The target was a thioredoxin domain-containing protein from the leotiomyceta, a group of fungi, and the sequence used may represent just one of its domains. Its binding site spanned helices and loops, combining hydrophobic side chains with exposed backbone and a few polar residues.

Target sequence: MLTAALSVRRPDDFHTYQLLSSSARTPLITLWTTSWCGTCRVVAPLIRSIVESGVGEAEGGVAYCTVEFDAPDVMGGGLGMTYMISSIPTLLSFDNQEAQIQTKVHDAKKLADRAFLEEWIRTEARRHGQRGGGGSGGVFGGLFGGFK

Starting minibinder, 89 residues: PSPEERERIEKRIREVRMVLEYLLMMARILMKPAPGEDEVKPFDLEEVLKMSEEELRKKFANFYSKAQFEVFIELLVKFAKEYLDLLAQ

Co-folded model of the target and the binder:
């Protein structure tokens, strides 16, 4: 999964993209936008261009979509609140459907900086299997913990 | 009310307050700033909770979209009413 043709306007579509992303073991990067946002008109196609050029593929790849923060179903469904979206635009990554708050970007200078975005995307792409569930003894114990 | 029911009520009060605070922040994103200003100023929840629906409609009227305004007002009034009802228990 690379990029969605249409911006997310409904929570159901967002959930579908999250499931597709987690099934492909590929982080979903999301740009939160509004219909009147002038900065979004620059940032959204910039990120799409970077992803479609293949940046991040060597690191595992990413999926990309935009989310219409101001769509009625997004508002009424509380999607922005769920992920604490407090400014527009905001760039937020999801790995295995978990929001990566530590790397959230809402600084307009960073969002317009191609070099920054390329490195950010490569960093997010590396998430795809590096957390492989074998981390703490809990996962390992779970796999062999059947003897316990 | 039972201890378990009281705890459920108190948890719901906290949740609804969080929803209300988020709605006020959302309004700042979805509303046009006043002429000559770069941003919409923060709203005070305690002030908002004292307002009638008619007063709220006037306070929040300046959305970019009437459809978005109507969704917002419906949510705000709904959760404000729930909050006040819960506090009255």
């Amino acid at each position: 999964m690379l990029t969605a043709a249409l911006s997310v306007r409904r929570p159901d579509d967002f959930h579908t993209y999250q499931l597709l992303s987690s099934s492909a073991r590929t982080p979903l990067i999301t740009l939160w936008t509004t219909s009147w946002c002038g900065t979004c008109r620059v940032v959204a196609p910039l990120i799409r261009s970077i992803v479609e050029s293949g940046v991040g593929e060597a690191e595992g790849g990413v999926a990309y979509c935009t989310v219409e923060f101001d769509a009625p179903d997004v508002m009424g469904g509380g999607l922005g609140m769920t992920y604490m979206i407090s400014s527009i635009p905001t760039l937020l990554s999801f790995d295995n459907q978990e929001a990566q708050i530590q790397t959230k970007v809402h600084d307009a200078k960073k969002l317009a900086d191609r070099a920054f975005l390329e490195e950010w995307i490569r960093t997010e792409a590396r998430r795809h299997g590096q957390r492989g569930g074998g981390g703490s003894g809990g996962v390992f114990g779970g796999l062999f913990g059947g003897f316990k | 009310p039972s201890p378990e029911e009281r705890e459920r009520i108190e948890k719901r009060i906290r949740e609804v307050r969080m929803v209300l605070e988020y709605l006020l922040m959302m309004a700042r994103i979805l509303m046009k700033p006043a002429p000559g200003e770069d941003e919409v100023k923060p709203f005070d929840l305690e002030e908002v909770l004292k307002m009638s629906e008619e007063e709220l409609r006037k306070k929040f009227a300046n959305f970019y979209s009437k459809a978005q305004f109507e969704v917002f007002i419906e949510l705000l009034v709904k959760f404000a009413k729930e909050y006040l009802d819960l506090l009255a228990q």

All structures and effects on binding described here were computed, not measured.

In the starting model, the binder's first helix lay against target F69, M75, M81 and S86, while its fourth helix met target D70 and M75. Binder Y64, in a loop, rested on target W36. Each round altered the parent sequence, meaning the best design up to that point, and was judged against it.

## Round 1: F72->M

The change F72->M, in the binder's fourth helix, was predicted to impair binding. The phenylalanine had only grazed target M75, yet the variant could not be placed reliably on the target. So slight a contact hardly explained the loss, although the ring may have supported the binder's own packing. F72 stayed.

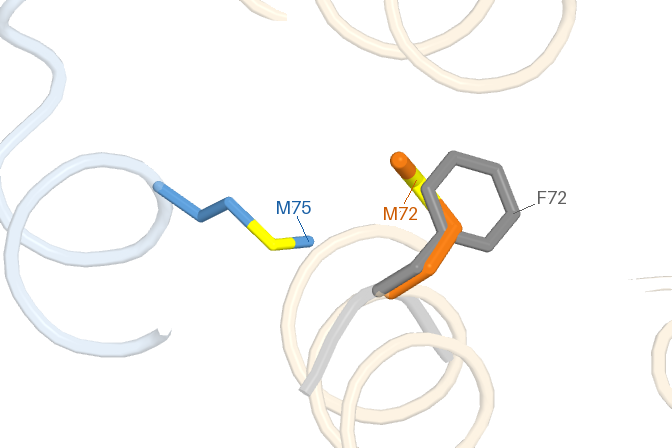
F72->M is shown near target M75, with the variant overlaid on the parent's pose, the old side chain in gray, the new one in orange and the target residue in blue. These views use one predicted model apiece and draw its polar contacts as dashes; only those that persist from model to model count as bonds in the text.

## Round 2: M26->E

M26->E ranked far worse than the parent sequence and was dropped. From the first helix, the methionine had nestled against target F69 and M75, whereas the glutamate variant had no dependable binding mode. Burying a carboxylate among nonpolar side chains strips away its water without supplying a partner, a likely cause of the loss.

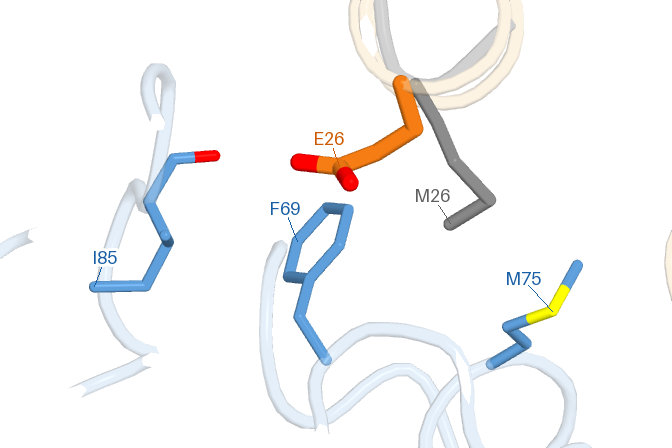
M26->E is overlaid on the parent's pose beside target F69, M75 and I85.

## Round 3: M26->L

M26->L was predicted to be strongly deleterious as well. The contacts with target F69 and M75 gave way to an uncertain pose, even though leucine is nonpolar. This suggested that shape mattered too: flexible, unbranched methionine may fit where branched leucine cannot. M26 was retained.

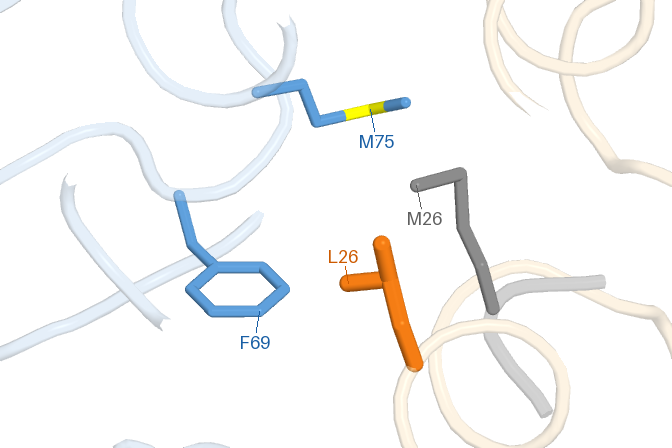
M26->L appears next to target F69 and M75.

## Round 4: Y22->L

Y22->L, in the first helix, was predicted to destabilize the complex greatly. The tyrosine had lain against target G80 and M81 and hydrogen-bonded to the backbone of G80, M81 and I85. Leucine has neither its reach nor its hydroxyl, which probably explained why no convincing complex emerged. The change was discarded.

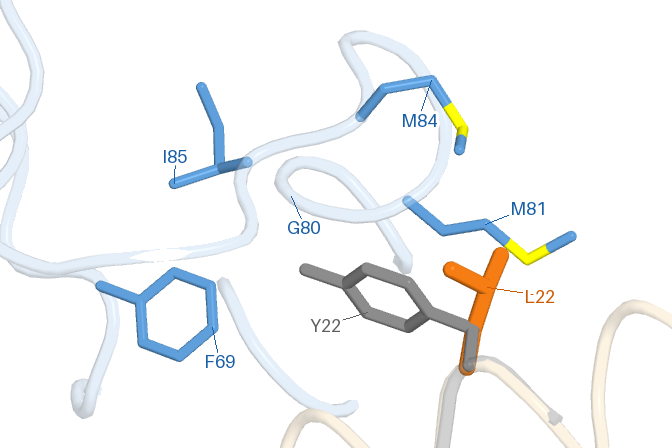
Y22->L is superimposed on the parent's pose among target F69, G80, M81, M84 and I85.

## Round 5: I29->E, Q68->K and L75->K

Together, I29->E, Q68->K and L75->K had a large negative predicted effect. Binder I29 had contacted target F69 and S86, Q68 had hydrogen-bonded to target D70 and touched M75, and binder L75 had skimmed target M75 and G76. The variant's placement was uncertain. New charges beside a largely nonpolar patch were a plausible cause, but no single change could be blamed, and none was kept.

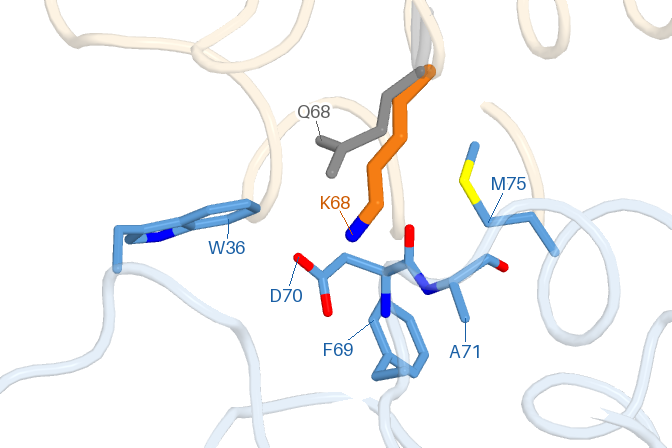
Q68->K is overlaid on the parent's pose with target W36, F69, D70, A71 and M75.

## Round 6: L30->E

L30->E was predicted to impair binding severely. This first-helix leucine had sat against target F69, D70 and M75, and its replacement left no trustworthy pose. Glutamate presumably sacrificed hydrophobic contact while bringing a negative charge close to that of D70. The starting design remained the parent sequence.

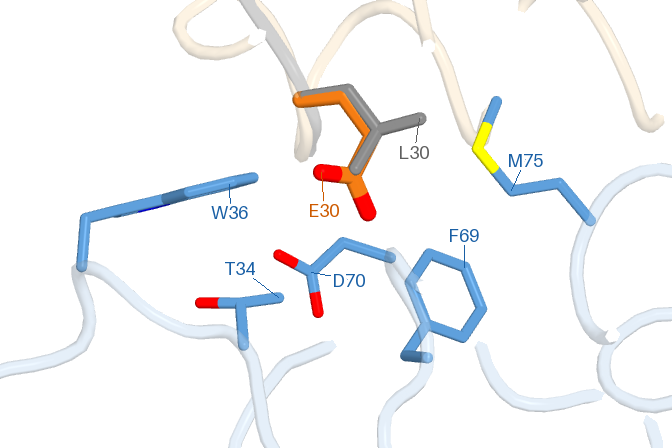
L30->E is set on the parent's pose amid target T34, W36, F69, D70 and M75.

## Round 7: A67->E

With A67->E, the design ranked far better. Alanine at this fourth-helix position had made no consistent contact, whereas glutamate reached target P72. Its methylene groups may have covered the proline ring while the charged tip stayed in water, an option probably unavailable at binder positions 26 and 30. The variant became the parent sequence.

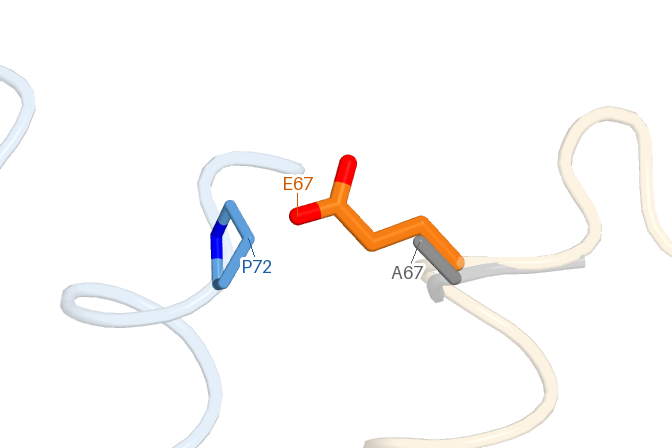
A67->E is shown with target P72.

## Round 8: E54->A

E54->A was predicted to be neutral. Neither residue at this third-helix position engaged the target consistently, so there was little interface chemistry to alter. The parent sequence stood.

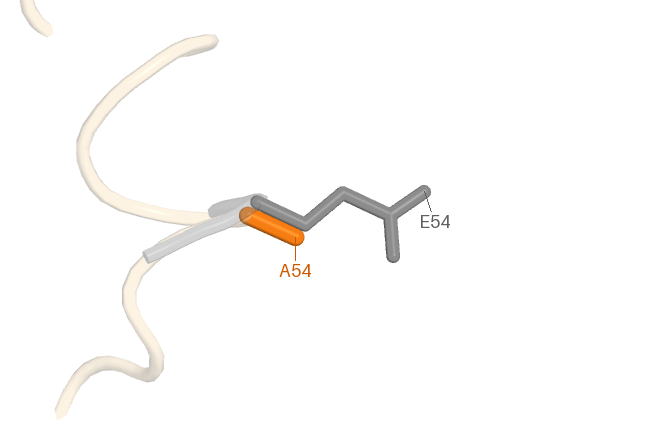
E54->A is shown with no target residue near enough to draw.

## Round 9: L75->Y

The predicted effect of L75->Y was negative. Where the fourth-helix leucine had brushed target M75 and G76, tyrosine lay against G76, F147 and K148, but binder V71 lost its contact with target P72. The larger ring may have nudged the helix out of position, a reminder that new contacts can come at a cost elsewhere. Leucine was kept.

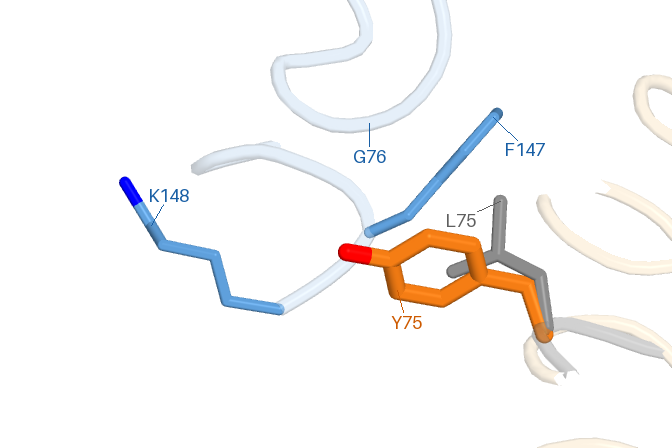
L75->Y is shown by target G76, F147 and K148, with the old binder overlaid on the new pose.

## Round 10: L75->T

L75->T ranked far worse and was rejected. Leucine's light touch on target M75 and G76 did not account for so large a loss, or for the variant's unresolved pose. Threonine is polar, branches near the backbone and forms helices less readily, so it may have unsettled the binder itself.

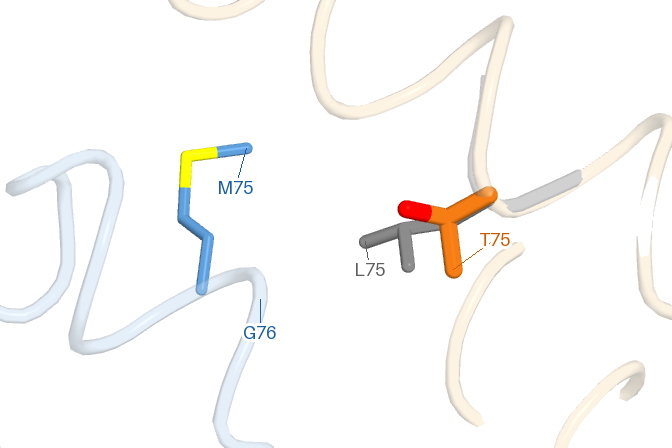
L75->T is superimposed on the parent's pose near target M75 and G76.

## Round 11: V19->E

V19->E was predicted to be highly deleterious. The first-helix valine had pressed against target M81, and with glutamate the binder found no reliable seat. A charge was probably a poor partner for that nonpolar side chain, and V19 was retained.

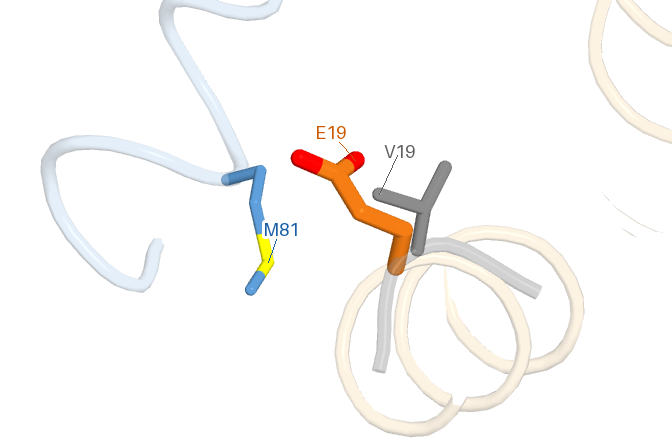
V19->E appears beside target M81.

## Round 12: P1->N, E54->A and A80->K

The combination of P1->N, E54->A and A80->K was predicted to improve binding. These positions, at the binder's N-terminus and in its third and fourth helices, made no lasting target contact before or after, so the interface offered no explanation. E54->A had been neutral alone, which pointed to the other changes or a joint effect. All three entered the parent sequence.

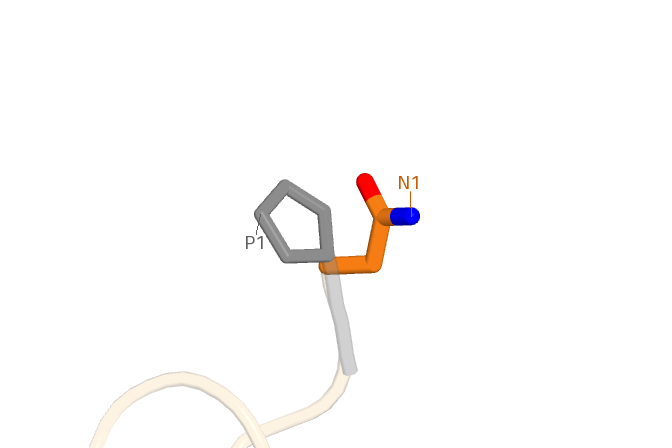
P1->N is shown with no target residue within drawing range.

## Round 13: Q68->S

Q68->S was predicted to stabilize the complex. Serine gave up the glutamine's packing and hydrogen bonds with target D70 but still touched target M75, while binder I29 gained a contact with target S87. A smaller residue on the fourth helix may have let the first settle against that target loop. Interface hydrogen bonds compete with water, so losing them need not be costly. The change was carried forward.

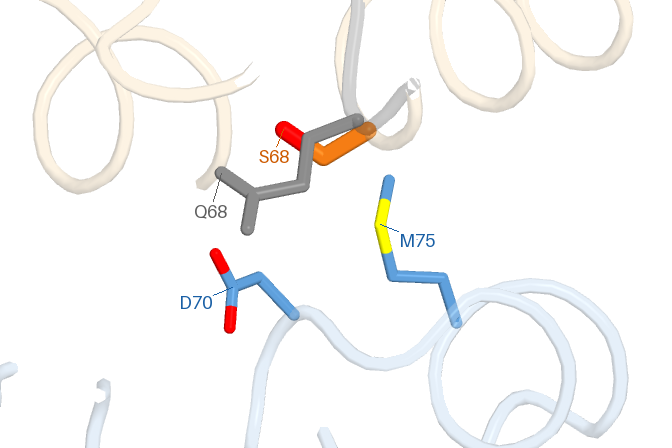
Q68->S is shown with target D70 and M75, the old binder superimposed on the new pose.

## Round 14: S68->A, F72->L and L75->M

A variant carrying S68->A, F72->L and L75->M ranked about level with the parent sequence. Alanine preserved serine's contact with target M75, and leucine grazed that residue as phenylalanine had. The binder's new methionine met target M75 more fully than its predecessor. These nonpolar replacements seemed tolerable as a set, though gains and losses could have cancelled. They were not adopted.

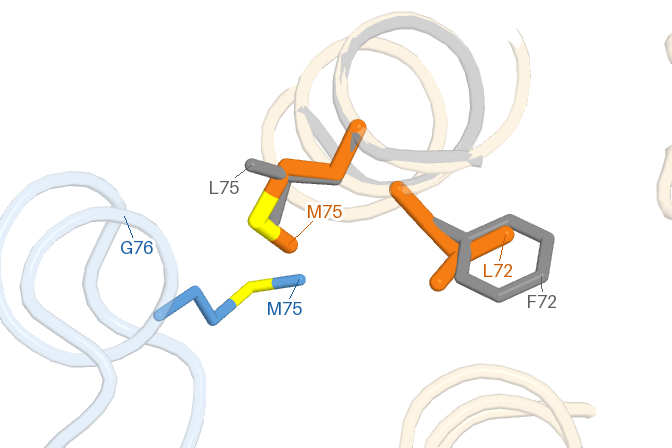
L75->M and F72->L appear near target M75 and G76.

## Round 15: E15->R

E15->R had essentially no predicted effect. The first-helix glutamate had leaned on target L143, whereas arginine hydrogen-bonded to the backbone of target G146 and K148, and binder V19 lost touch with target F144. Bonds to this glycine-rich, probably flexible tail may merely have offset the lost packing. E15 stayed.

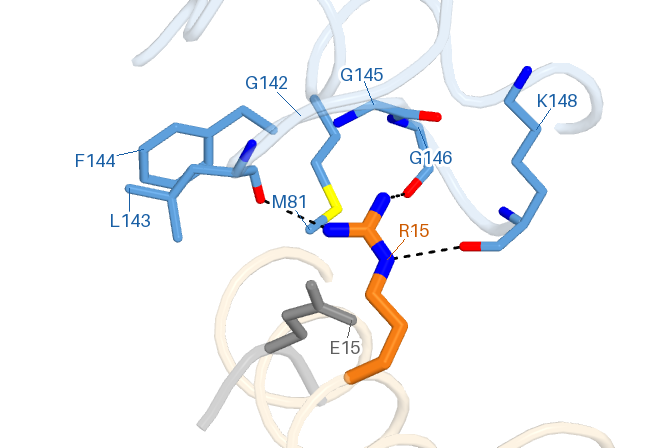
E15->R is shown with target M81, G142 through G146, and K148.

## Round 16: I29->M, S68->L and V71->A

Jointly, I29->M, S68->L and V71->A were predicted to destabilize the complex. Binder M29 held on to target F69, S86 and S87 but lost I88. Binder L68 met target W36, D70 and P72 instead of M75, and binder A71 only skimmed target M75, where valine had covered both P72 and M75. Elsewhere, binder L30 reached target W36, while binder Y22 lost its hydrogen bond to the backbone of target M81. The interface appeared to have shifted, but the cause could not be isolated, and the changes were discarded.

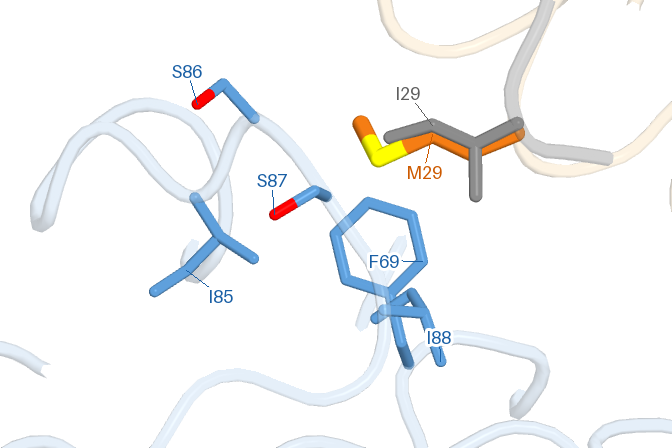
I29->M is shown among target F69, I85, S86, S87 and I88.

## The resulting design

The best design came from round 13 and carried P1->N, E54->A, A67->E, Q68->S and A80->K. It ranked far better than the start, and its interface was predicted with confidence.

Final sequence: NSPEERERIEKRIREVRMVLEYLLMMARILMKPAPGEDEVKPFDLEEVLKMSEAELRKKFANFYSKESFEVFIELLVKFKKEYLDLLAQ

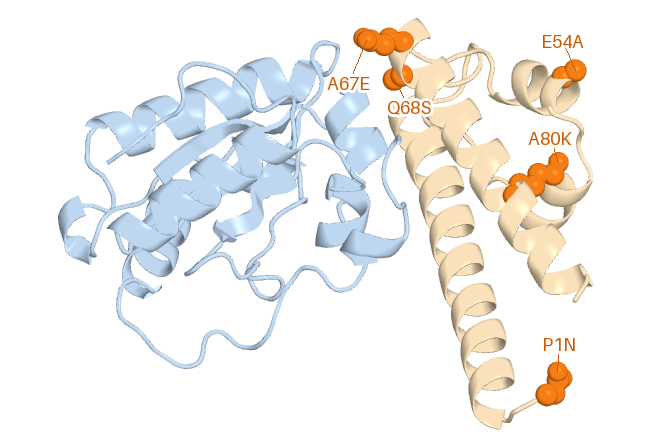
The whole final complex is shown with the target in pale blue, the binder in pale orange and side chains that differ from the start as orange spheres.

## What the target wanted from a binder

The predictions favored a largely hydrophobic face on the binder's first helix: V19 against target M81, M26 and L30 against target F69 and M75, and I29 reaching from target F69 to the S86 to I88 loop. They preferred methionine even over leucine at binder position 26, and at 22 a tyrosine, which could both pack and hydrogen-bond to the target backbone.

On the fourth helix, they favored glutamate at 67 to reach target P72 and a small serine at 68 beside target M75, with V71 spanning both target residues. Binder F72 and L75 were worth preserving despite their slight contacts.

The changes to avoid, according to the predictions, were glutamate at binder positions 19, 26 or 30, leucine at 22 or 26, methionine at 72, and threonine or tyrosine at 75.